# Nanobody variants against protein ninH

Target, protein ninH: MKATVHTIYELLPSTRGNITELARVLGCDRATIYKYMHDINGEFHSVVNGKLFVKPGLKGRHTRDKR

Starting nanobody (both chains numbered sequentially): QVQLVESGGGLVQPGGSLRLSCAASGFSFTSGNFALLGWFRQAPGQGLEAVAAIDGGSGKTYYADSVKGRFTISRDNSKNTLYLQMNSLRAEDTAVYYCAALLYDEDDGDITNLYWGQGTLVTVSS

Predicted starting complex, target first:
């Protein structure tokens, strides 16, 4: 599937750098924005059609839930 | 008042080099009260593209794959100036280059703002 793909770095201007607003728009917390905003090649995350996807290499200790 | 002023753009032949400068005022690189310093660019008819960044906490540098090995981001804290050294320039590097700073608010660390300069045009053409 071909879609609009961005990184968090590329989206910073869309909220004039308001990290709280960007987190709200992407459905995550500010800590997530700070974690990935310098991943400018999208090695560990991507934003596809306005949705944030985090790749397995970084999420293991904070987001793993066996429930 | 936060200001960023880019300079150093111009016309250059393919394979050439330019160094962009970004003079910052209204905050200090030495104080470390920034989340990120970086460069973006925008080619005619294109969206904004990431070029390079310095993380405020770690000081680590990051580069877009399209410029790795050719461009170097750096700063001189004593001059409060961010640099982009661009080598081995290609026609695809033609763009307006913007310096940007993501700063924490002095009173509320949960608030951040992005500041941009006016941009400096780099044209790579034979």
């Amino acid at each position: 599937m071909k879609a609009t793909v961005h990184t968090i770095y590329e989206l910073l201007p869309s909220t004039r750098g308001n990290i709280t607003e960007l987190a709200r728009v992407l459905g995550c917390d500010r800590a997530t924005i700070y974690k990935y905003m310098h991943d400018i090649n999208g090695e560990f995350h991507s934003v596809v059609n306005g949705k944030l996807f985090v790749k397995p290499g970084l999420k293991g200790r904070h987001t793993r839930d066996k429930r | 008042q936060v200001q960023l002023v880019e300079s150093g753009g111009g016309l250059v032949q393919p394979g050439g080099s330019l160094r962009l400068s970004c003079a910052a005022s209204g905050f200090s690189f030495t104080s470390g009260n920034f989340a990120l310093l970086g460069w973006f660019r925008q080619a005619p008819g294109q969206g904004l593209e990431a070029v390079a960044a310095i993380d405020g906490g770690s000081g680590k540098t990051y580069y877009a794959d399209s410029v790795k090995g050719r461009f170097t981001i750096s700063r001189d804290n004593s001059k409060n100036t961010l640099y982009l050294q661009m080598n081995s320039l290609r026609a695809e590097d033609t763009a307006v280059y913007y310096c940007a700073a993501l700063l924490y608010d002095e009173d509320d660390g949960d608030i951040t703002n992005l500041y941009w300069g006016q941009g400096t045009l780099v044209t790579v053409s034979s």

All structures here are computer models, and all effects on binding are predicted from them rather than measured.

## The CDRs around target Y9 and R30

Round 1 makes A53L in the starting binder's CDR2, where alanine rests against target Y9. Introduce this leucine and the prediction is a decline in binding. The variant cannot be placed confidently on the target, perhaps because leucine needs more room than this spot offers. The starting design remains the reference.

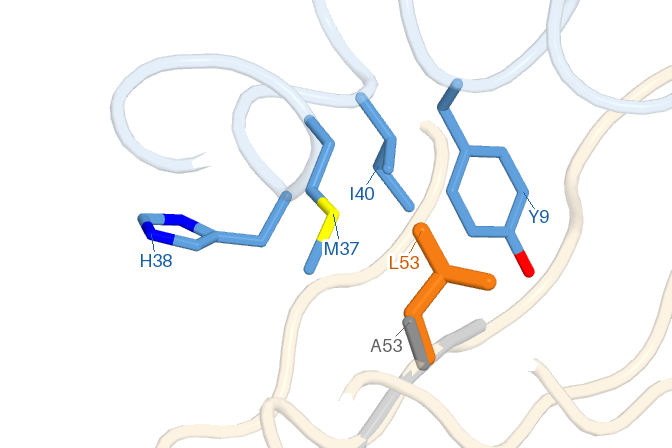
A53L laid onto the earlier pose near target Y9, M37, H38 and I40, with the old side chain gray, the new one orange and target residues blue. Dashes in these pictures mark polar contacts in a single prediction; the text goes by what most predictions agree on, which may be fewer bonds.

Round 2 pairs L36I in CDR1 with L102V in CDR3. Binder L36 touches target Y9 and M37, while binder L102 touches target L12, G17, I19 and M37. The predicted change in binding is a decrease. No reliable complex emerges. Beta-branched side chains may fit this surface less well, but neither substitution can be blamed individually.

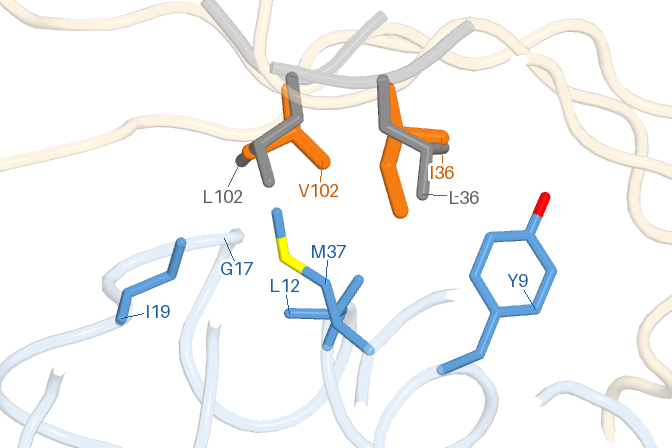
L36I and L102V with target Y9, L12, G17, I19 and M37.

Round 3 tries D110Y in CDR3. The aspartate packs and forms a salt bridge with target R30, and makes a backbone hydrogen bond to target T20. Predicted affinity stays about the same, and the reference keeps D110. Tyrosine retains only the packing on R30, where a ring against arginine may offset the lost polar contacts.

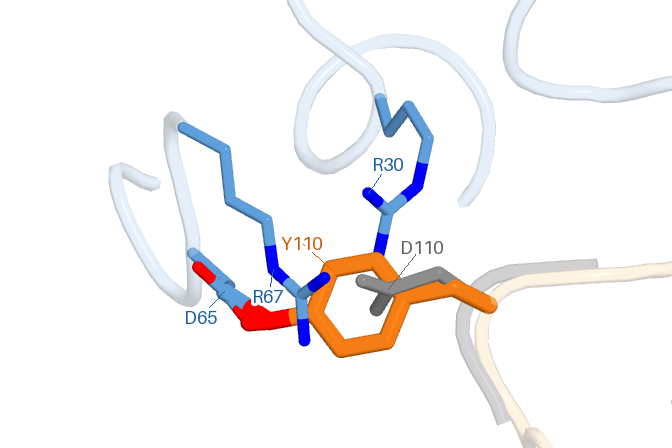
D110Y with target R30, D65 and R67.

Round 4 makes G38M in CDR1, where glycine only grazes target Y9. The model expects binding to rise, and M38 joins the reference. Methionine packs against the tyrosine, probably filling space that glycine leaves empty. This appears to outweigh the contacts lost between binder L102 and target M37, and between binder L114 and target L12.

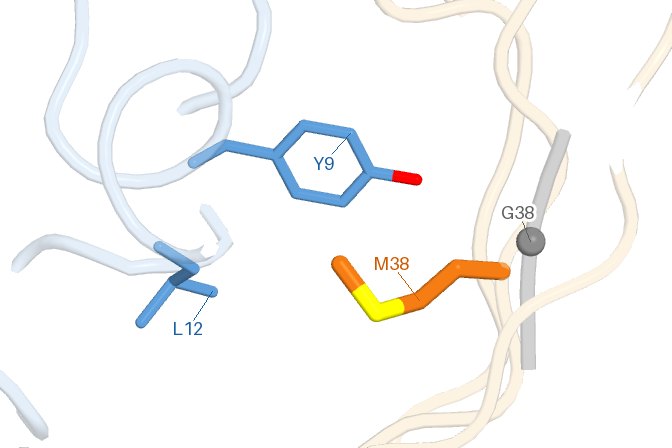
G38M with target Y9 and L12.

Round 5 tries A53G, removing the methyl group that meets target Y9. For this variant, predicted affinity declines sharply, and its placement is uncertain. Glycine may sacrifice packing and loosen the backbone. Since leucine also fares worse, the position seems to need a small side chain.

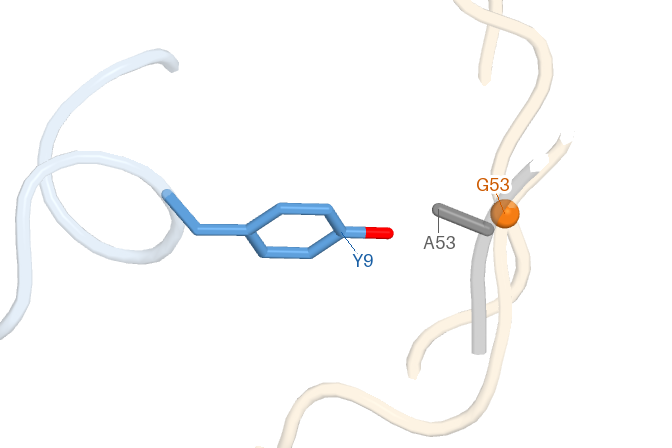
A53G with target Y9.

Round 6 makes L36D, replacing the leucine against target Y9 and M37. In silico, this should lower affinity. Aspartate packs against target Y9 and H38 and hydrogen-bonds to both, but binder W39 and A52 lose their backbone hydrogen bonds to Y9. Despite some contacts gained elsewhere, a charge probably suits this nonpolar site poorly.

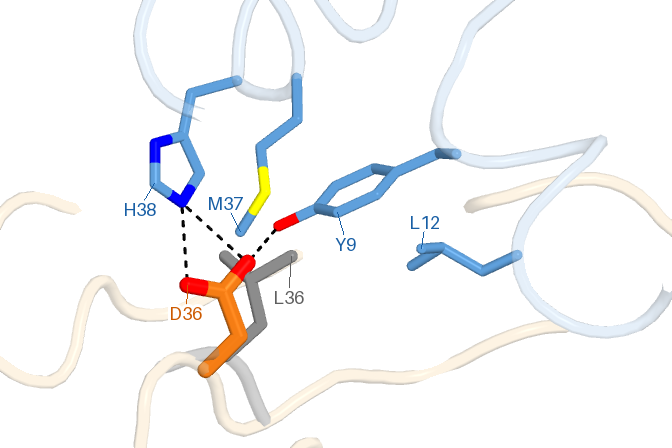
L36D with target Y9, L12, M37 and H38.

## The loops facing target I19, Y34 and H38

Round 7 combines K60E in CDR2 with T112Y in CDR3. Binder K60 has no lasting target contact, whereas binder T112 hydrogen-bonds to the backbone of target G17 and I19 and packs against I19. Introduce both and predicted binding declines. E60 stays unengaged, while Y112 keeps the packing without the hydrogen bonds, and binder Y104 loses contact with target Y34. Losing threonine's short reach to the backbone is a plausible cause, though it is not isolated.

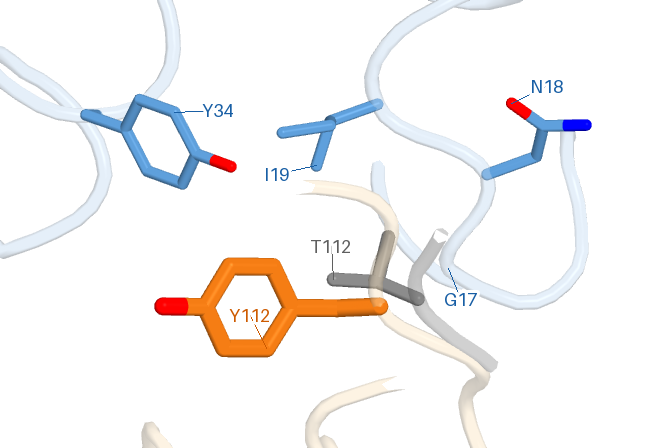
T112Y with target G17, N18, I19 and Y34.

Round 8 tries Y104Q in CDR3, where the binder's tyrosine lies against target Y34. The computed change in binding is an increase, so Q104 is carried forward. Glutamine hydrogen-bonds to Y34, and binder D110 regains a backbone hydrogen bond to target T20. The benefit could come from these bonds or simply from removing a bulky ring.

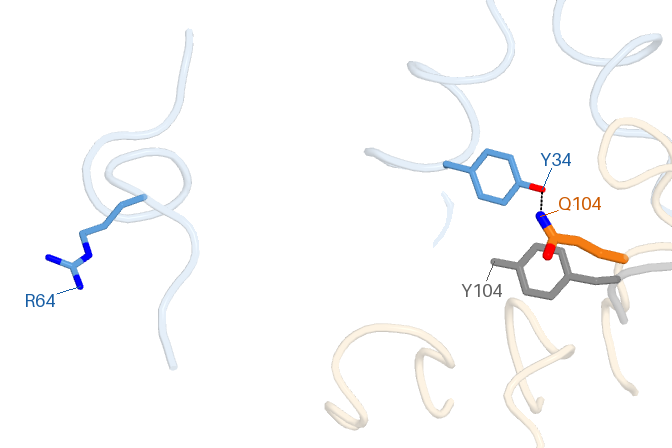
Y104Q with target Y34 and R64.

Round 9 makes D55P in CDR2, where aspartate just brushes target H38. Predicted affinity goes down steeply. The model finds no dependable binding arrangement. So light a contact hardly explains the loss, which may instead reflect proline distorting the loop.

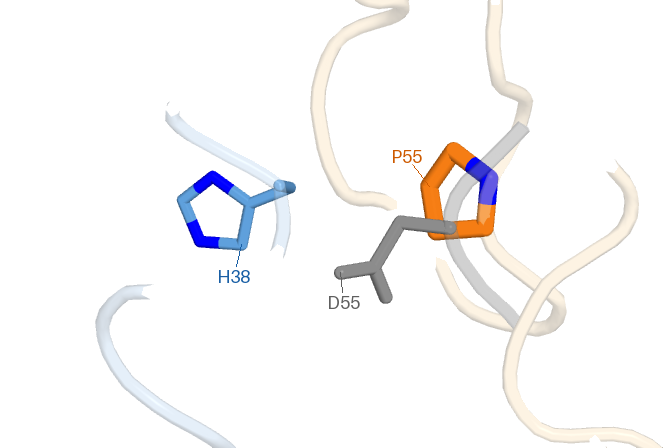
D55P laid onto the earlier pose beside target H38.

Round 10 pairs A35L in CDR1 with G109P in CDR3. The alanine skims target Y34 and M37, and the glycine has no steady partner. The model expects binding to rise, and both substitutions enter the reference. Binder L35 packs against target Y34 and binder P109 grazes it, while binder L102 loses target I19. Added nonpolar contact, a stiffer CDR3 or both could be responsible.

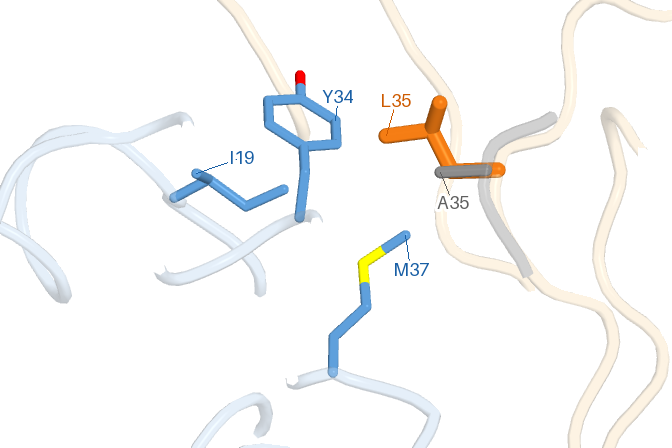
A35L with target I19, Y34 and M37.

## The target's helices and its R16–G17 loop

Round 11 tries L102W, at a leucine that now touches target L12 and G17. For this variant, modelled affinity declines greatly. Tryptophan keeps those partners, reaches target I19 and M37, and hydrogen-bonds to the G17 backbone. The added contacts do not explain the outcome, though fitting so large a ring may strain the interface.

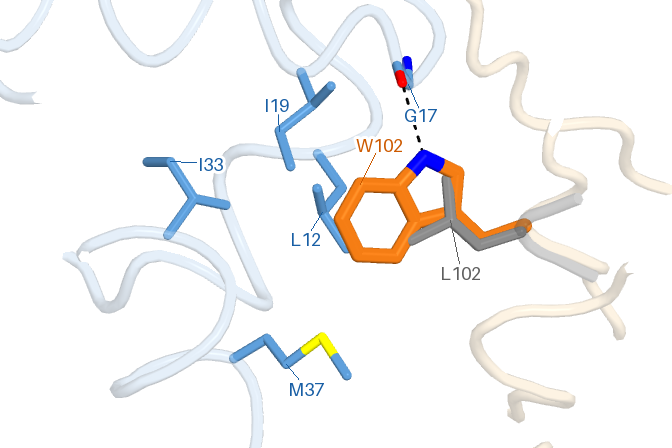
L102W with target L12, G17, I19, I33 and M37.

Round 12 combines M38Y with L114N in CDR3. The methionine packs against target Y9, and the leucine lies on target P13 and shares a backbone-to-backbone hydrogen bond with target R16. In silico, the pair should lower affinity substantially. With no trustworthy pose, crowding at 38 and lost nonpolar packing at 114 are both possible reasons.

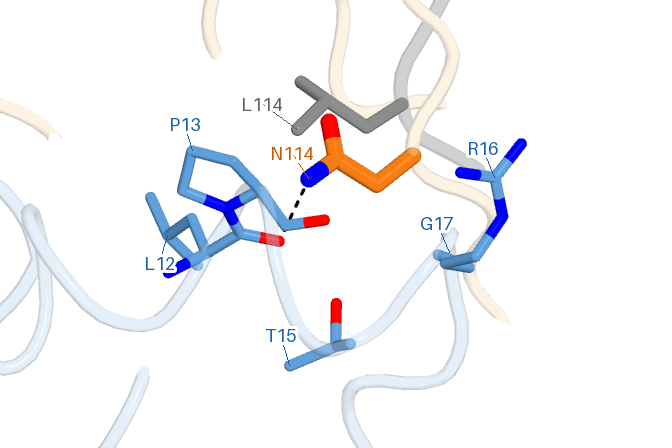
L114N with target L12, P13, T15, R16 and G17.

Round 13 makes Q104M and T112L. The glutamine hydrogen-bonds to target Y34, and the threonine to the backbone of target G17 and I19. Introduce these together and the prediction is a large decline in binding. The complex is too uncertain to show new contacts, but leucine lacks threonine's hydroxyl and methionine lacks glutamine's amide.

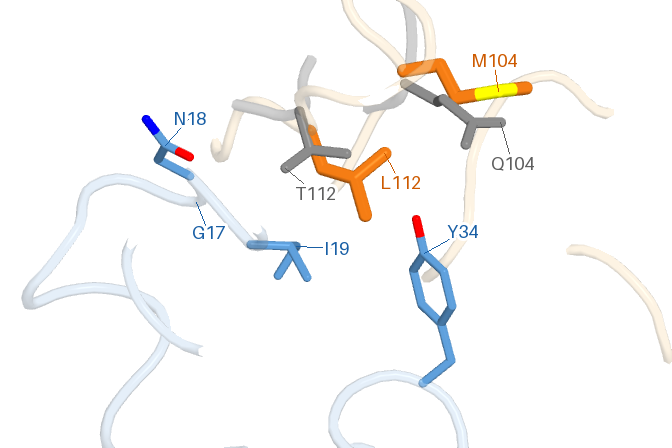
Q104M and T112L with target G17, N18, I19 and Y34.

Round 14 pairs L36Y with Y62H in CDR2. The leucine contacts target Y9 and M37, and the tyrosine contacts target H38. The predicted change in binding is a large decrease. H62 still meets H38, but Y36 keeps only M37. Binder W39 loses its hydrogen bond to target Y9, and binder L35 and Q104 both lose target Y34. A ring at 36 may push its neighbors out of place, although Y62H could contribute.

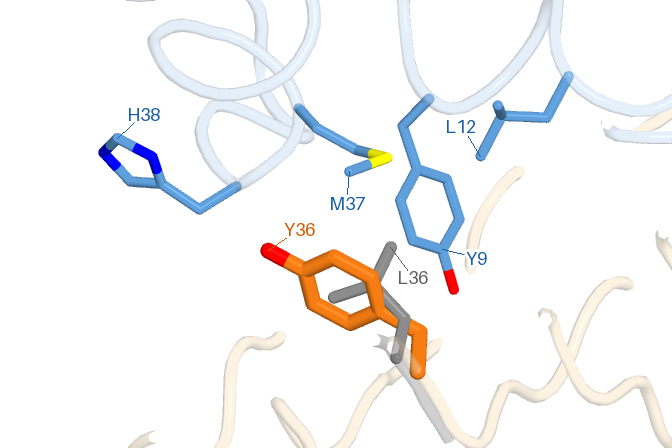
L36Y with target Y9, L12, M37 and H38.

Round 15 tries Q104M alone, replacing the hydrogen-bond partner of target Y34. Predicted affinity stays roughly level, and the reference keeps Q104. Methionine makes no persistent contact, so the bond appears dispensable, and round 8 may owe more to removing tyrosine. This also points to T112L as the main liability in round 13.

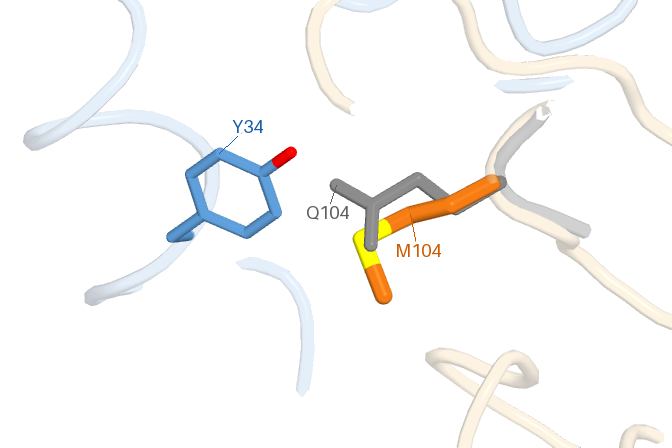
Q104M with target Y34.

Round 16 makes L102R, at the leucine against target L12 and G17. The model expects binding to fall a long way. It cannot settle on a pose, and the likely difficulty is burying a long, charged side chain on a nonpolar patch.

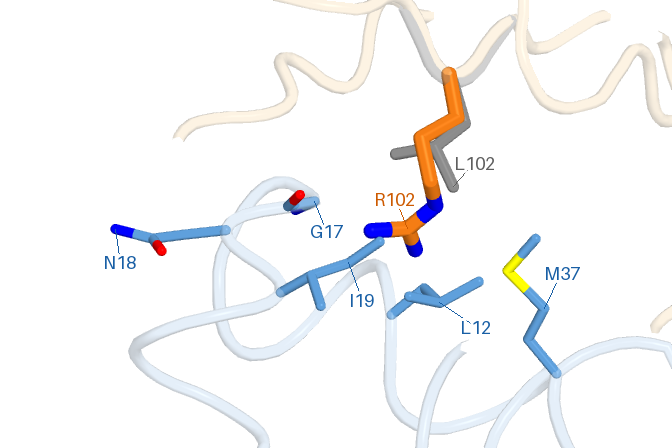
L102R laid onto the earlier pose near target L12, G17, N18, I19 and M37.

Round 17 combines K60E with N113Y in CDR3. The lysine has no stable target contact, and the asparagine lightly touches target R16 and G17. For this variant, computed affinity declines sharply. Y113 packs against R16 and E60 remains unengaged, so the contacts offer no explanation. K60E also appears in round 7, but its own effect is unknown.

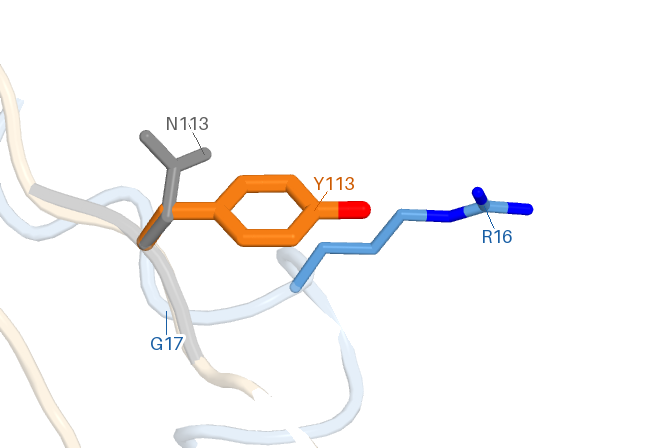
N113Y with target R16 and G17.

Round 18 makes L35F and Q104L, both facing target Y34, where the leucine packs and the glutamine hydrogen-bonds. In silico, these should lower affinity. F35 keeps the packing, while L104 finds no steady partner. Binder L114 gains packing on target R16 and G17, but binder L102 loses target L12, and binder D110 loses its bonds to target T20 and R30. The pair may shift CDR3 unfavorably.

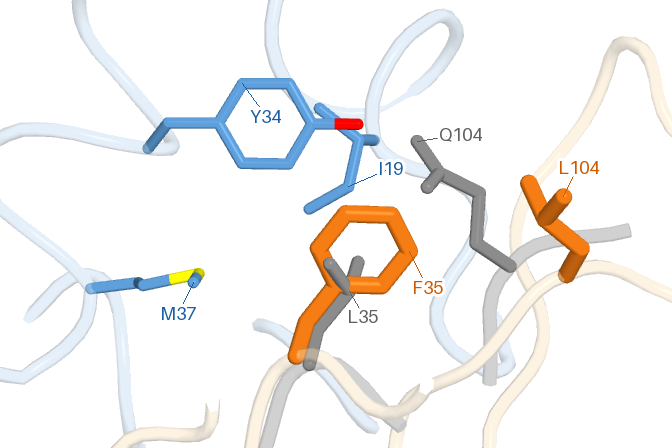
L35F and Q104L with target I19, Y34 and M37.

Round 19 pairs D55S with L114W. The aspartate now packs against target H38, and the leucine meets target P13 and the backbone of target R16. Introduce both and predicted binding drops heavily. No confident structure results. Tryptophan may be too large beside P13, but a cost from serine cannot be excluded.

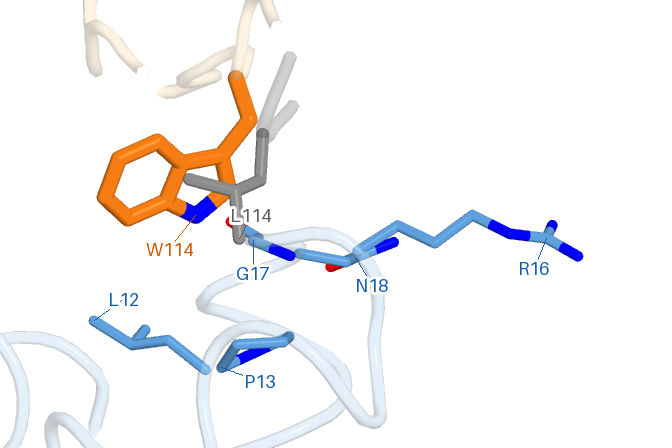
L114W with target L12, P13, R16, G17 and N18.

## The whole interface

The best design overall is the reference from round 10. It carries A35L, G38M, Y104Q and G109P, has a confidently modelled interface, and is predicted to bind far better than the start.

Its sequence: QVQLVESGGGLVQPGGSLRLSCAASGFSFTSGNFLLLMWFRQAPGQGLEAVAAIDGGSGKTYYADSVKGRFTISRDNSKNTLYLQMNSLRAEDTAVYYCAALLQDEDDPDITNLYWGQGTLVTVSS

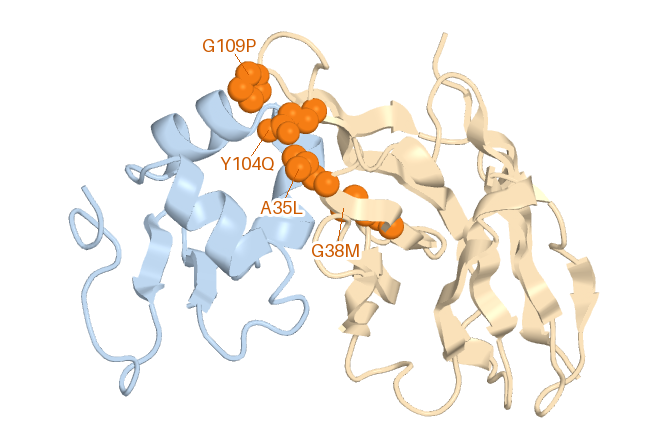
The final complex, with the target pale blue, the binder pale orange and the side chains that differ from the start as orange spheres.

The predictions favor a binder that surrounds target Y9 with closely fitted nonpolar side chains. Binder L36, M38, F40, A50 and A53 provide these, supported by backbone hydrogen bonds from W39 and A52. Methionine is preferred to glycine at 38, and alanine to both glycine and leucine at 53.

Leucine is the favored choice at binder 102, against target L12 and G17, and at 114, against target P13. L35 against target Y34 is favored together with P109, while glutamine and methionine serve about equally at 104. Binder T112 appears to suit the target's G17 and I19 backbone through its small hydroxyl-bearing side chain, whereas the salt bridge from binder D110 to target R30 seems replaceable by aromatic packing. Binder L48 and W116 also cover target P13, and binder Y63 and D65 hydrogen-bond to target N41, though these framework positions are untested.

The predictions argue against charge at binder 36 or 102, tryptophan at 102 and proline at 55. Paired substitutions also suggest avoiding large rings at 36 and 114 and keeping threonine at 112. Across these variants, side chains that fit the available space are favored over those that merely add contacts.